Student: A lysine on one helix of my target, the small ribosomal subunit protein bS6 from Candidate Phyla bacteria, sits among the polar side chains of a nanobody binder. Here are both chains.

Target: MKYEIMAIYKNDLGEEGAANLSKKMQEIITSLGAKVVETNFWGRRKFAYEINHSTEGFYDVISIECESSIVAKLRVKLNLLSGLVRYLITAQK

Starting nanobody: QVQLQESGGGLVQAGGSLRLSCAVSGIAVSKAIMYWYRQAPGKQRELVAIIWLGGLTEYADSAKGRFTISRDNTKNTVYLQMDNLKPEDTAVYYCNALGGGGDYWGQGTQVTVSS

How do they meet?

Tutor: All structures and outcomes here come from computational prediction, with no binding measured. Numbering each chain sequentially, without an antibody scheme, that lysine is target Lys77. It forms a salt bridge with binder Asp103 and hydrogen bonds with binder Tyr37 and Asn96. The binder's Ile33, Trp52 and Leu98 gather around target Ile28, its Glu58 pairs with target Lys24, and its Gly101 bonds backbone to backbone with target Ser31.

Student: What happens with Trp52 to Gln and Leu53 to Phe, in the binder's CDR2 loop?

Tutor: The predicted effect is strongly negative, and no reliable complex emerges. Trp52 originally covers target Lys24, Ile28 and Leu81, while Leu53 leans on target Glu27. Polar glutamine may cover that greasy patch poorly, though the mutations aren't tested separately.

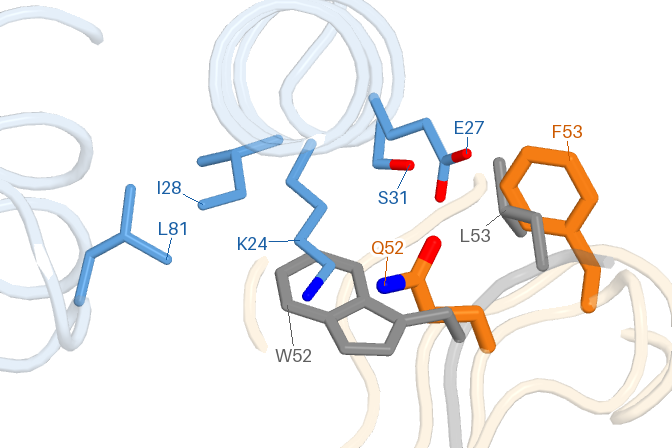
Trp52 to Gln and Leu53 to Phe are laid onto the earlier pose near target Lys24, Glu27, Ile28 and Leu81, with old side chains gray, new ones orange and target residues blue. Only one of the repeated predictions is pictured each time, with dashes for its possible hydrogen bonds; only those that persist from model to model count as bonds in the text.

Student: And Gly99 to Trp with Asp103 to Glu, in CDR3?

Tutor: This candidate underperforms badly in silico, with its placement left uncertain. Gly99 only grazes target Ser31, and Asp103 pairs with target Lys77. Glutamate keeps the charge but may reach too far, or tryptophan may crowd the loop.

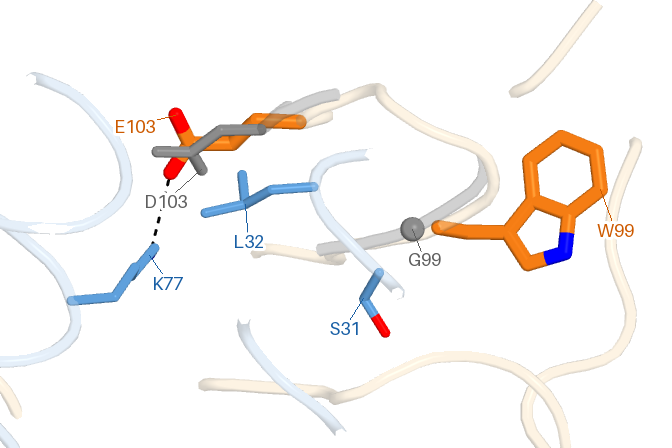
Asp103 to Glu and Gly99 to Trp appear with target Ser31, Leu32 and Lys77.

Student: What about Leu56 to Asp and Glu58 to Asp, in CDR2?

Tutor: The candidate is more likely to bind, by the model, and becomes the current lead with both mutations. Leu56 hardly reaches target Lys24, whereas Asp56 forms a salt bridge with it, and the shorter Asp58 keeps its own. Another negative charge beside the lysine plausibly helps.

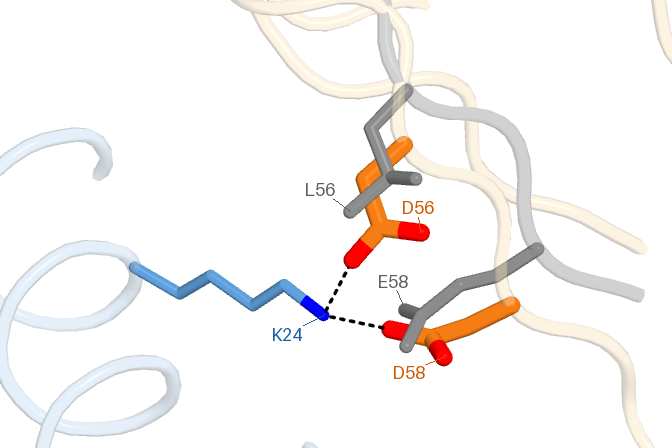
Glu58 to Asp and Leu56 to Asp are shown beside target Lys24.

Student: Suppose CDR3 takes Asn96 to Lys and Asp103 to Gly.

Tutor: The predicted effect is heavily negative, with no dependable pose. Both original residues engage target Lys77. Removing the acid and adding a positive charge probably turns attraction into repulsion.

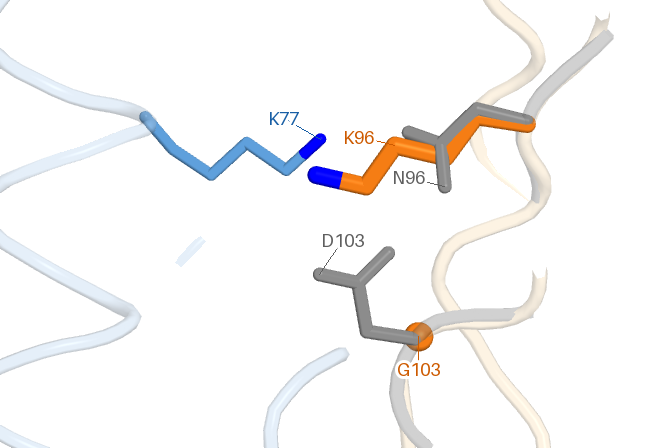
Asn96 to Lys and Asp103 to Gly are overlaid on the earlier pose at target Lys77.

Student: How do Gly99 to Arg and Gly101 to Ser fare in that loop?

Tutor: They underperform the current lead in silico by a wide margin. Arg99 just brushes target Ser31, as glycine does, and Ser101 loses the backbone bond there. Binder Gly100 instead bonds to the backbone of target Ser31, Leu32 and Gly33. The loop seems to shift, and new hydrogen bonds don't guarantee a gain.

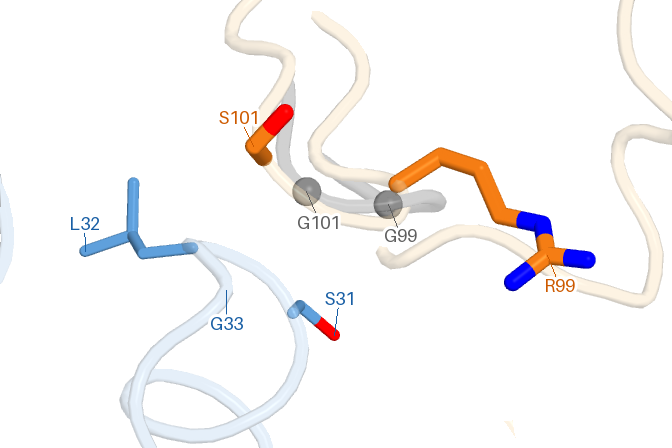
Gly101 to Ser and Gly99 to Arg are drawn with target Ser31, Leu32 and Gly33.

Student: What of Trp52 to Phe with Leu53 to Phe?

Tutor: The predicted effect is about neutral, so the current lead stays. Phe52 covers target Lys24, Glu27, Ile28 and Leu81 as tryptophan does, and Phe53 retains the packing and backbone bond to target Glu27. Binder Asp56 and Asp58 lose their salt bridges, while Asp58 finds the backbone of target Ser82. The smaller ring appears sufficient.

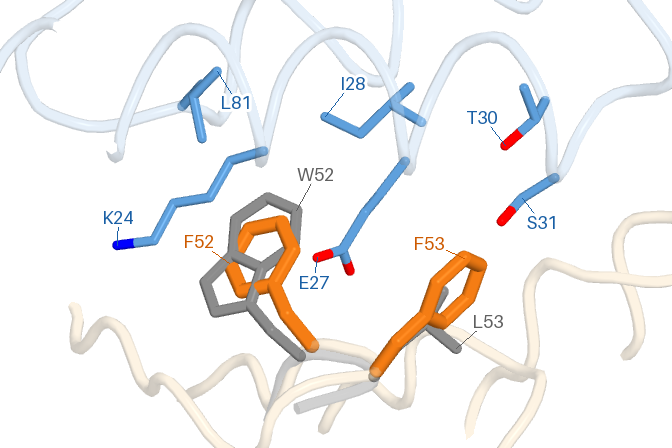
Trp52 to Phe and Leu53 to Phe face target Lys24, Glu27, Ile28 and Leu81.

Student: And Trp52 to Phe with Gly102 to Lys, in CDR3?

Tutor: That candidate is less likely to bind, by the model. Phe52 now misses target Leu81, and binder Leu98 leaves target Ile28. The aspartates again lose target Lys24, with Asp58 turning to target Ser82. Lys102, like glycine, merely skims target Ser31. Thinner hydrophobic packing may be the cost.

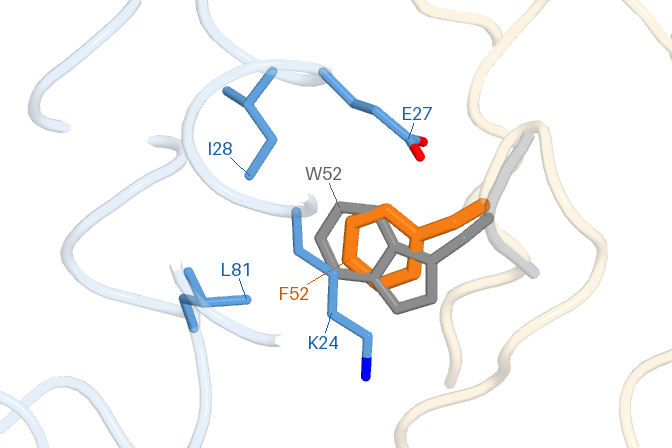
Trp52 to Phe is shown against target Lys24, Glu27, Ile28 and Leu81.

Student: What if Trp52 to Phe comes with nearby Gly54 to Ser?

Tutor: This pair outperforms in silico, and both mutations enter the current lead. Phe52 keeps tryptophan's partners. Gly54 has no lasting contact, but Ser54 bonds to target Glu27 through its backbone. Binder Tyr35 also settles on target Leu80, although Asp58 loses its salt bridge. Serine may steady the turn, but it isn't tested alone.

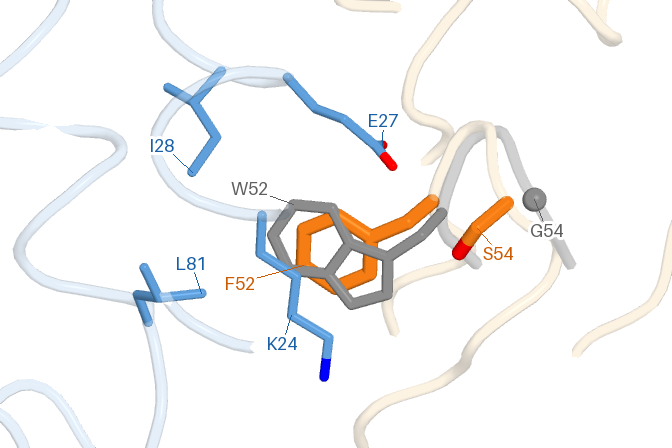
Trp52 to Phe and Gly54 to Ser appear with target Lys24, Glu27, Ile28 and Leu81.

Student: How about Phe52 to His and Asp56 to His?

Tutor: Binding is far less likely, by the model, which cannot place the nanobody reliably. In the current lead, Phe52 covers the patch around target Ile28, while Asp56 rests on target Lys24 and hydrogen bonds to target Asn20. Histidine is more polar than phenylalanine and lacks aspartate's charge, so either change could hurt.

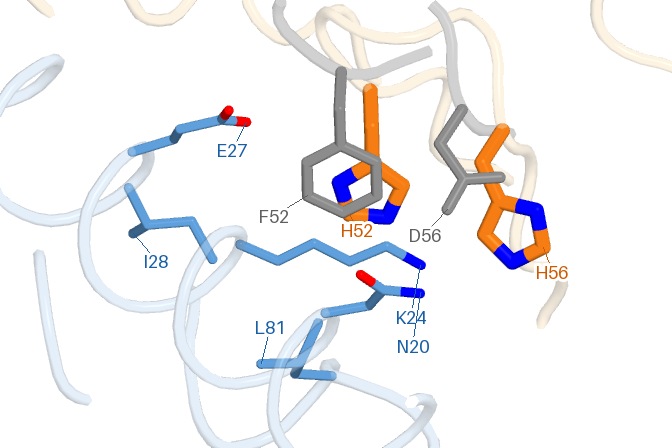
Phe52 to His and Asp56 to His are drawn near target Asn20, Lys24, Glu27, Ile28 and Leu81.

Student: What do Leu53 to Phe and Gly101 to Ser do together?

Tutor: Their predicted effect is negative. Both positions keep their contacts, with target Glu27 and Ser31 respectively, but binder Ser54 loses its backbone bond to target Glu27. The bulkier neighbor might disturb that turn.

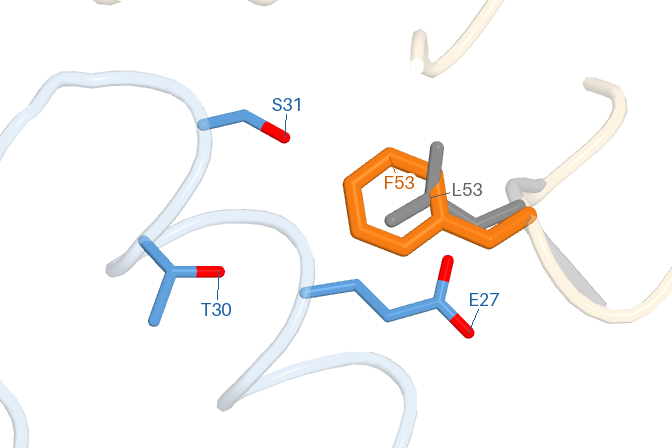
Leu53 to Phe is shown beside target Glu27, Thr30 and Ser31.

Student: And Ser54 to Gly with Leu98 to Glu, in CDR3?

Tutor: The candidate falls far short, underperforming in silico. Leu98 lies against target Ser31, Leu32 and Lys77; glutamate keeps only the Leu32 packing, while forming a salt bridge with Lys77. Gly54 loses the bond to target Glu27, and binder Tyr35 leaves target Leu80. The new charge pair apparently cannot repay those losses.

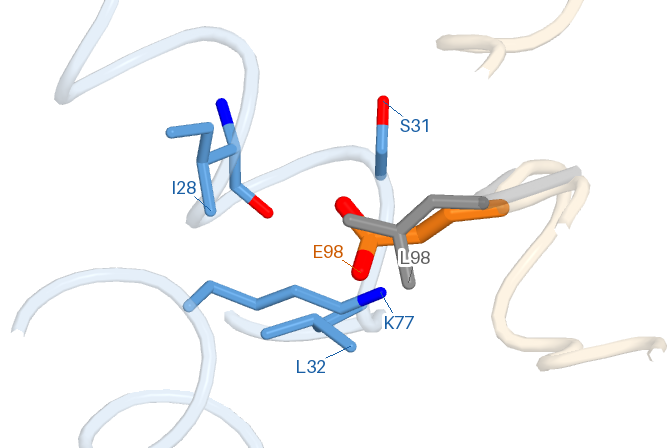
Leu98 to Glu appears among target Ile28, Ser31, Leu32 and Lys77.

Student: What about Ser54 to Gly with Gly99 to Arg?

Tutor: By the model, it is much less likely to bind. Gly54 lets go of target Glu27, and Arg99 adds nothing to the glancing contact with target Ser31. Binder Ile33 gains packing on that serine, but binder Tyr35 and Tyr37 both lose target Leu80, suggesting a looser fit.

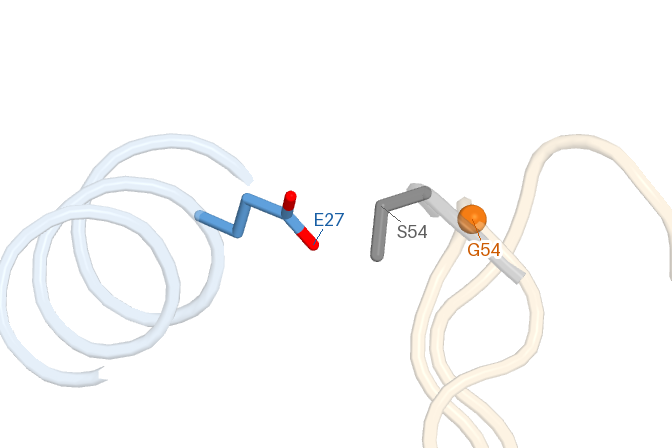
Ser54 to Gly is shown next to target Glu27.

Student: Suppose we take Ser54 to Arg and Gly101 to Arg.

Tutor: The predicted effect is sharply negative. Arg54 trades the backbone bond for a salt bridge with target Glu27, also reaching target Asn20 and Lys23. Arg101 rests on target Gly33 and loses the backbone bond to target Ser31. Binder Tyr35 and Leu47 both leave target Leu80, so the long side chains may pull the nanobody out of position.

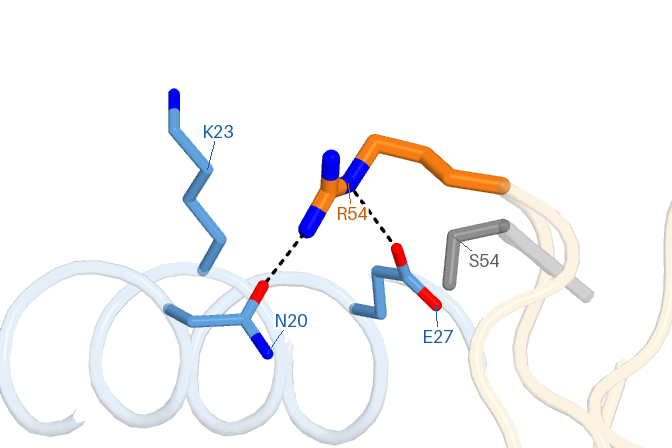
Ser54 to Arg is drawn with target Asn20, Lys23 and Glu27.

Student: How does Val29 to Leu, in CDR1, do with Gly102 to Lys?

Tutor: It outperforms in silico, and the current lead takes both mutations. Their own contacts don't explain why: position 29 stays clear of the target, and 102 still only grazes target Ser31. Elsewhere, binder Ile33 gains packing on target Ser31, Ser54 adds a side-chain hydrogen bond to target Glu27, and Thr57's backbone bonds to target Lys24. The effect may be indirect, and Lys102 also appears in an earlier candidate that fares worse.

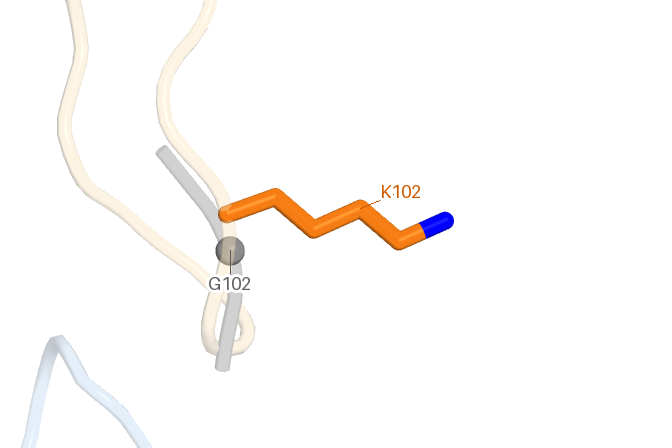
Gly102 to Lys is shown with no target residue close enough to draw.

Student: What happens with Ile33 to Ser, in CDR1, and Lys102 to His?

Tutor: This candidate is far less likely to bind, by the model. Ile33 packs against target Glu27, Ile28 and Ser31; serine hydrogen bonds to Glu27 and Ser31 but abandons Ile28. His102 makes no lasting contact. Binder Tyr35 and Tyr37 lose target Leu80, which binder Ile50 picks up, and Ser54 loses its backbone bond. Polar contacts seem a poor substitute for isoleucine's bulk.

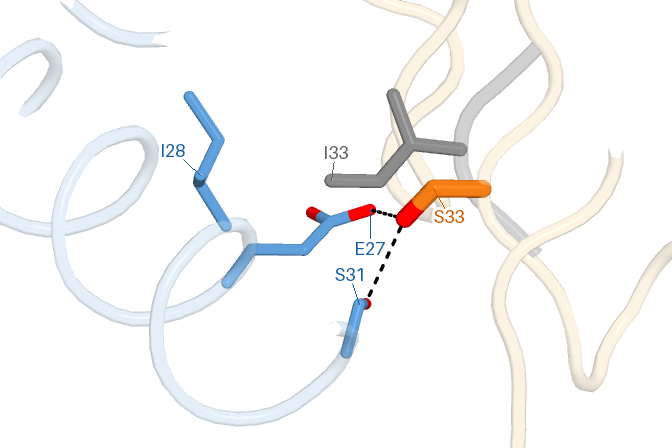
Ile33 to Ser faces target Glu27, Ile28 and Ser31.

Student: And Tyr35 to Ser, in CDR1, with Tyr59 to Glu, in CDR2?

Tutor: They underperform severely in silico, leaving no trustworthy pose. Tyr35 lies against target Lys77 and Leu80, whereas Tyr59 scarcely meets target Ser82. Losing the ring at 35 is the likelier cause, since serine would leave a gap.

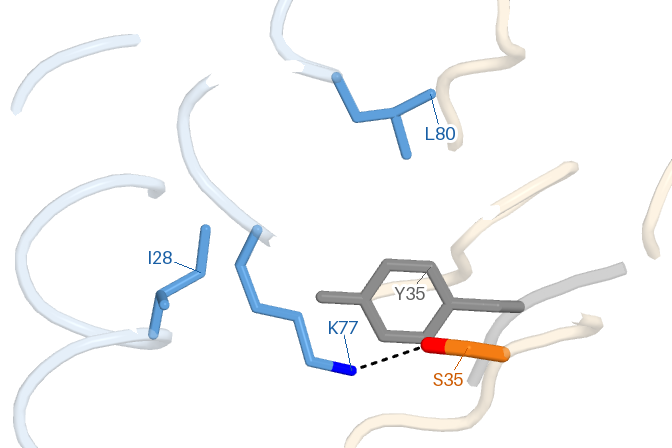
Tyr35 to Ser appears with target Ile28, Lys77 and Leu80.

Student: What about Ile33 to Leu and Phe52 to Tyr?

Tutor: The predicted effect is strongly negative, and the binding position becomes uncertain. Both original residues press on target Glu27 and Ile28. Moving a branch or adding a hydroxyl is modest chemistry, so this spot may be sensitive to exact shape.

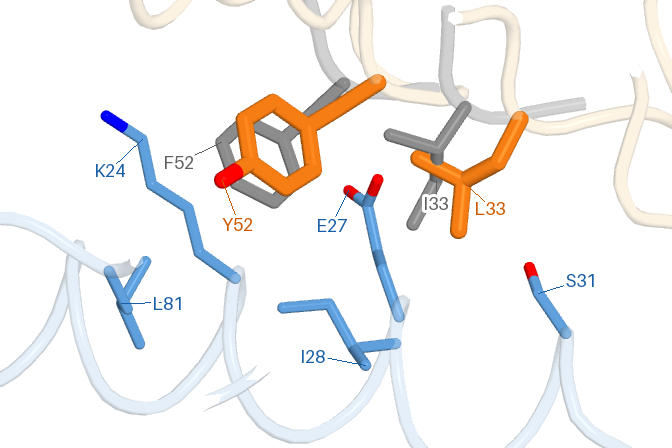
Phe52 to Tyr and Ile33 to Leu are drawn near target Lys24, Glu27, Ile28, Ser31 and Leu81.

Student: How do Gly100 to Ile and Lys102 to His fare?

Tutor: Binding becomes much less likely, by the model, with no convincing complex. Both original residues only brush target Ser31, so direct contacts explain little. Branched isoleucine may restrict a turn that glycine allows.

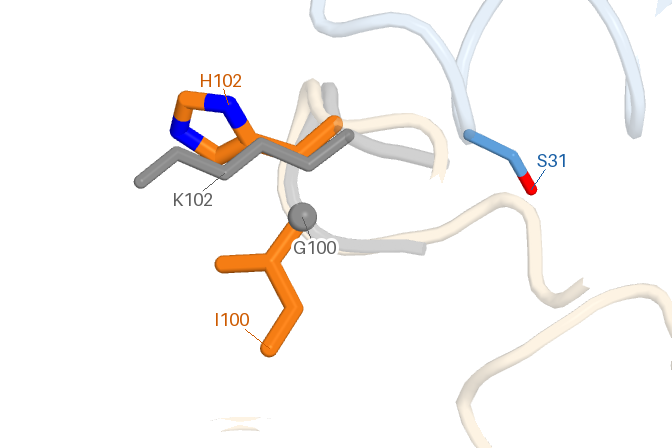
Gly100 to Ile and Lys102 to His are shown near target Ser31.

Student: And Ser54 to Gly with Gly101 to Arg?

Tutor: The pair underperforms greatly in silico and yields no reliable pose. Ser54 holds target Glu27 through backbone and side chain, and Gly101 bonds to target Ser31's backbone. Changing both may loosen CDR2 and CDR3 at once.

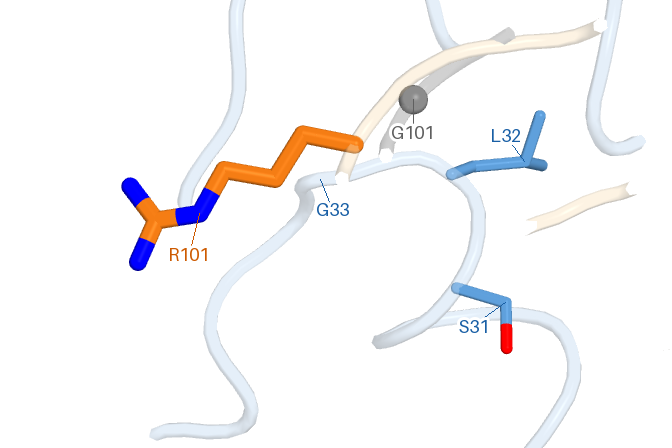
Gly101 to Arg appears beside target Ser31, Leu32 and Gly33.

Student: Which design is best overall?

Tutor: The current lead, carrying Val29 to Leu, Trp52 to Phe, Gly54 to Ser, Leu56 to Asp, Glu58 to Asp and Gly102 to Lys. It far outperforms the start in silico, with a confidently predicted interface.

Final nanobody: QVQLQESGGGLVQAGGSLRLSCAVSGIALSKAIMYWYRQAPGKQRELVAIIFLSGDTDYADSAKGRFTISRDNTKNTVYLQMDNLKPEDTAVYYCNALGGGKDYWGQGTQVTVSS

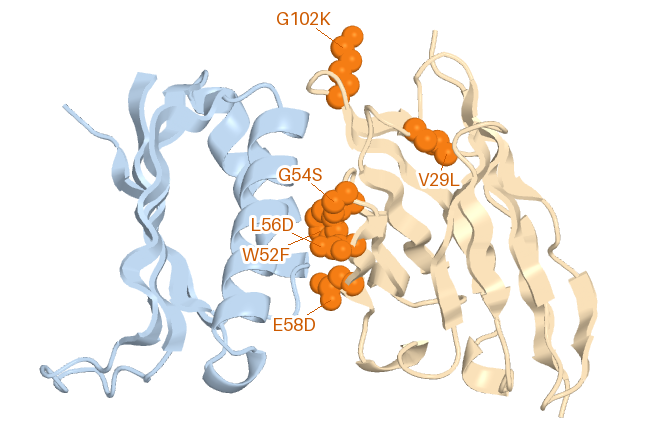
The final complex shows the target in pale blue and the binder in pale orange, with side chains that differ from the start as orange spheres.

Student: So what does this target want from a binder?

Tutor: The predictions favor a close-fitting nonpolar center, with binder Ile33 and Phe52 over target Ile28, Leu98 against target Leu32, and Tyr35, Tyr37 and Leu47 on target Leu80. Around target Lys77, they favor the binder's acidic Asp103 and hydrogen-bonding Asn96 and Tyr37.

At the edge, they favor short polar side chains: binder Ser54 for target Glu27, Asp56 beside target Lys24, and Asp58, which ends up hydrogen bonding to target Ser82. Glycines at binder positions 99 to 101 seem to suit the backbone approach to target Ser31.

Since the mutations come in pairs, individual blame remains an inference. Still, the predictions argue against polar replacements in the center, positive charge facing target Lys77, bulk in that glycine stretch, and new salt bridges gained at the expense of packing on target Leu80.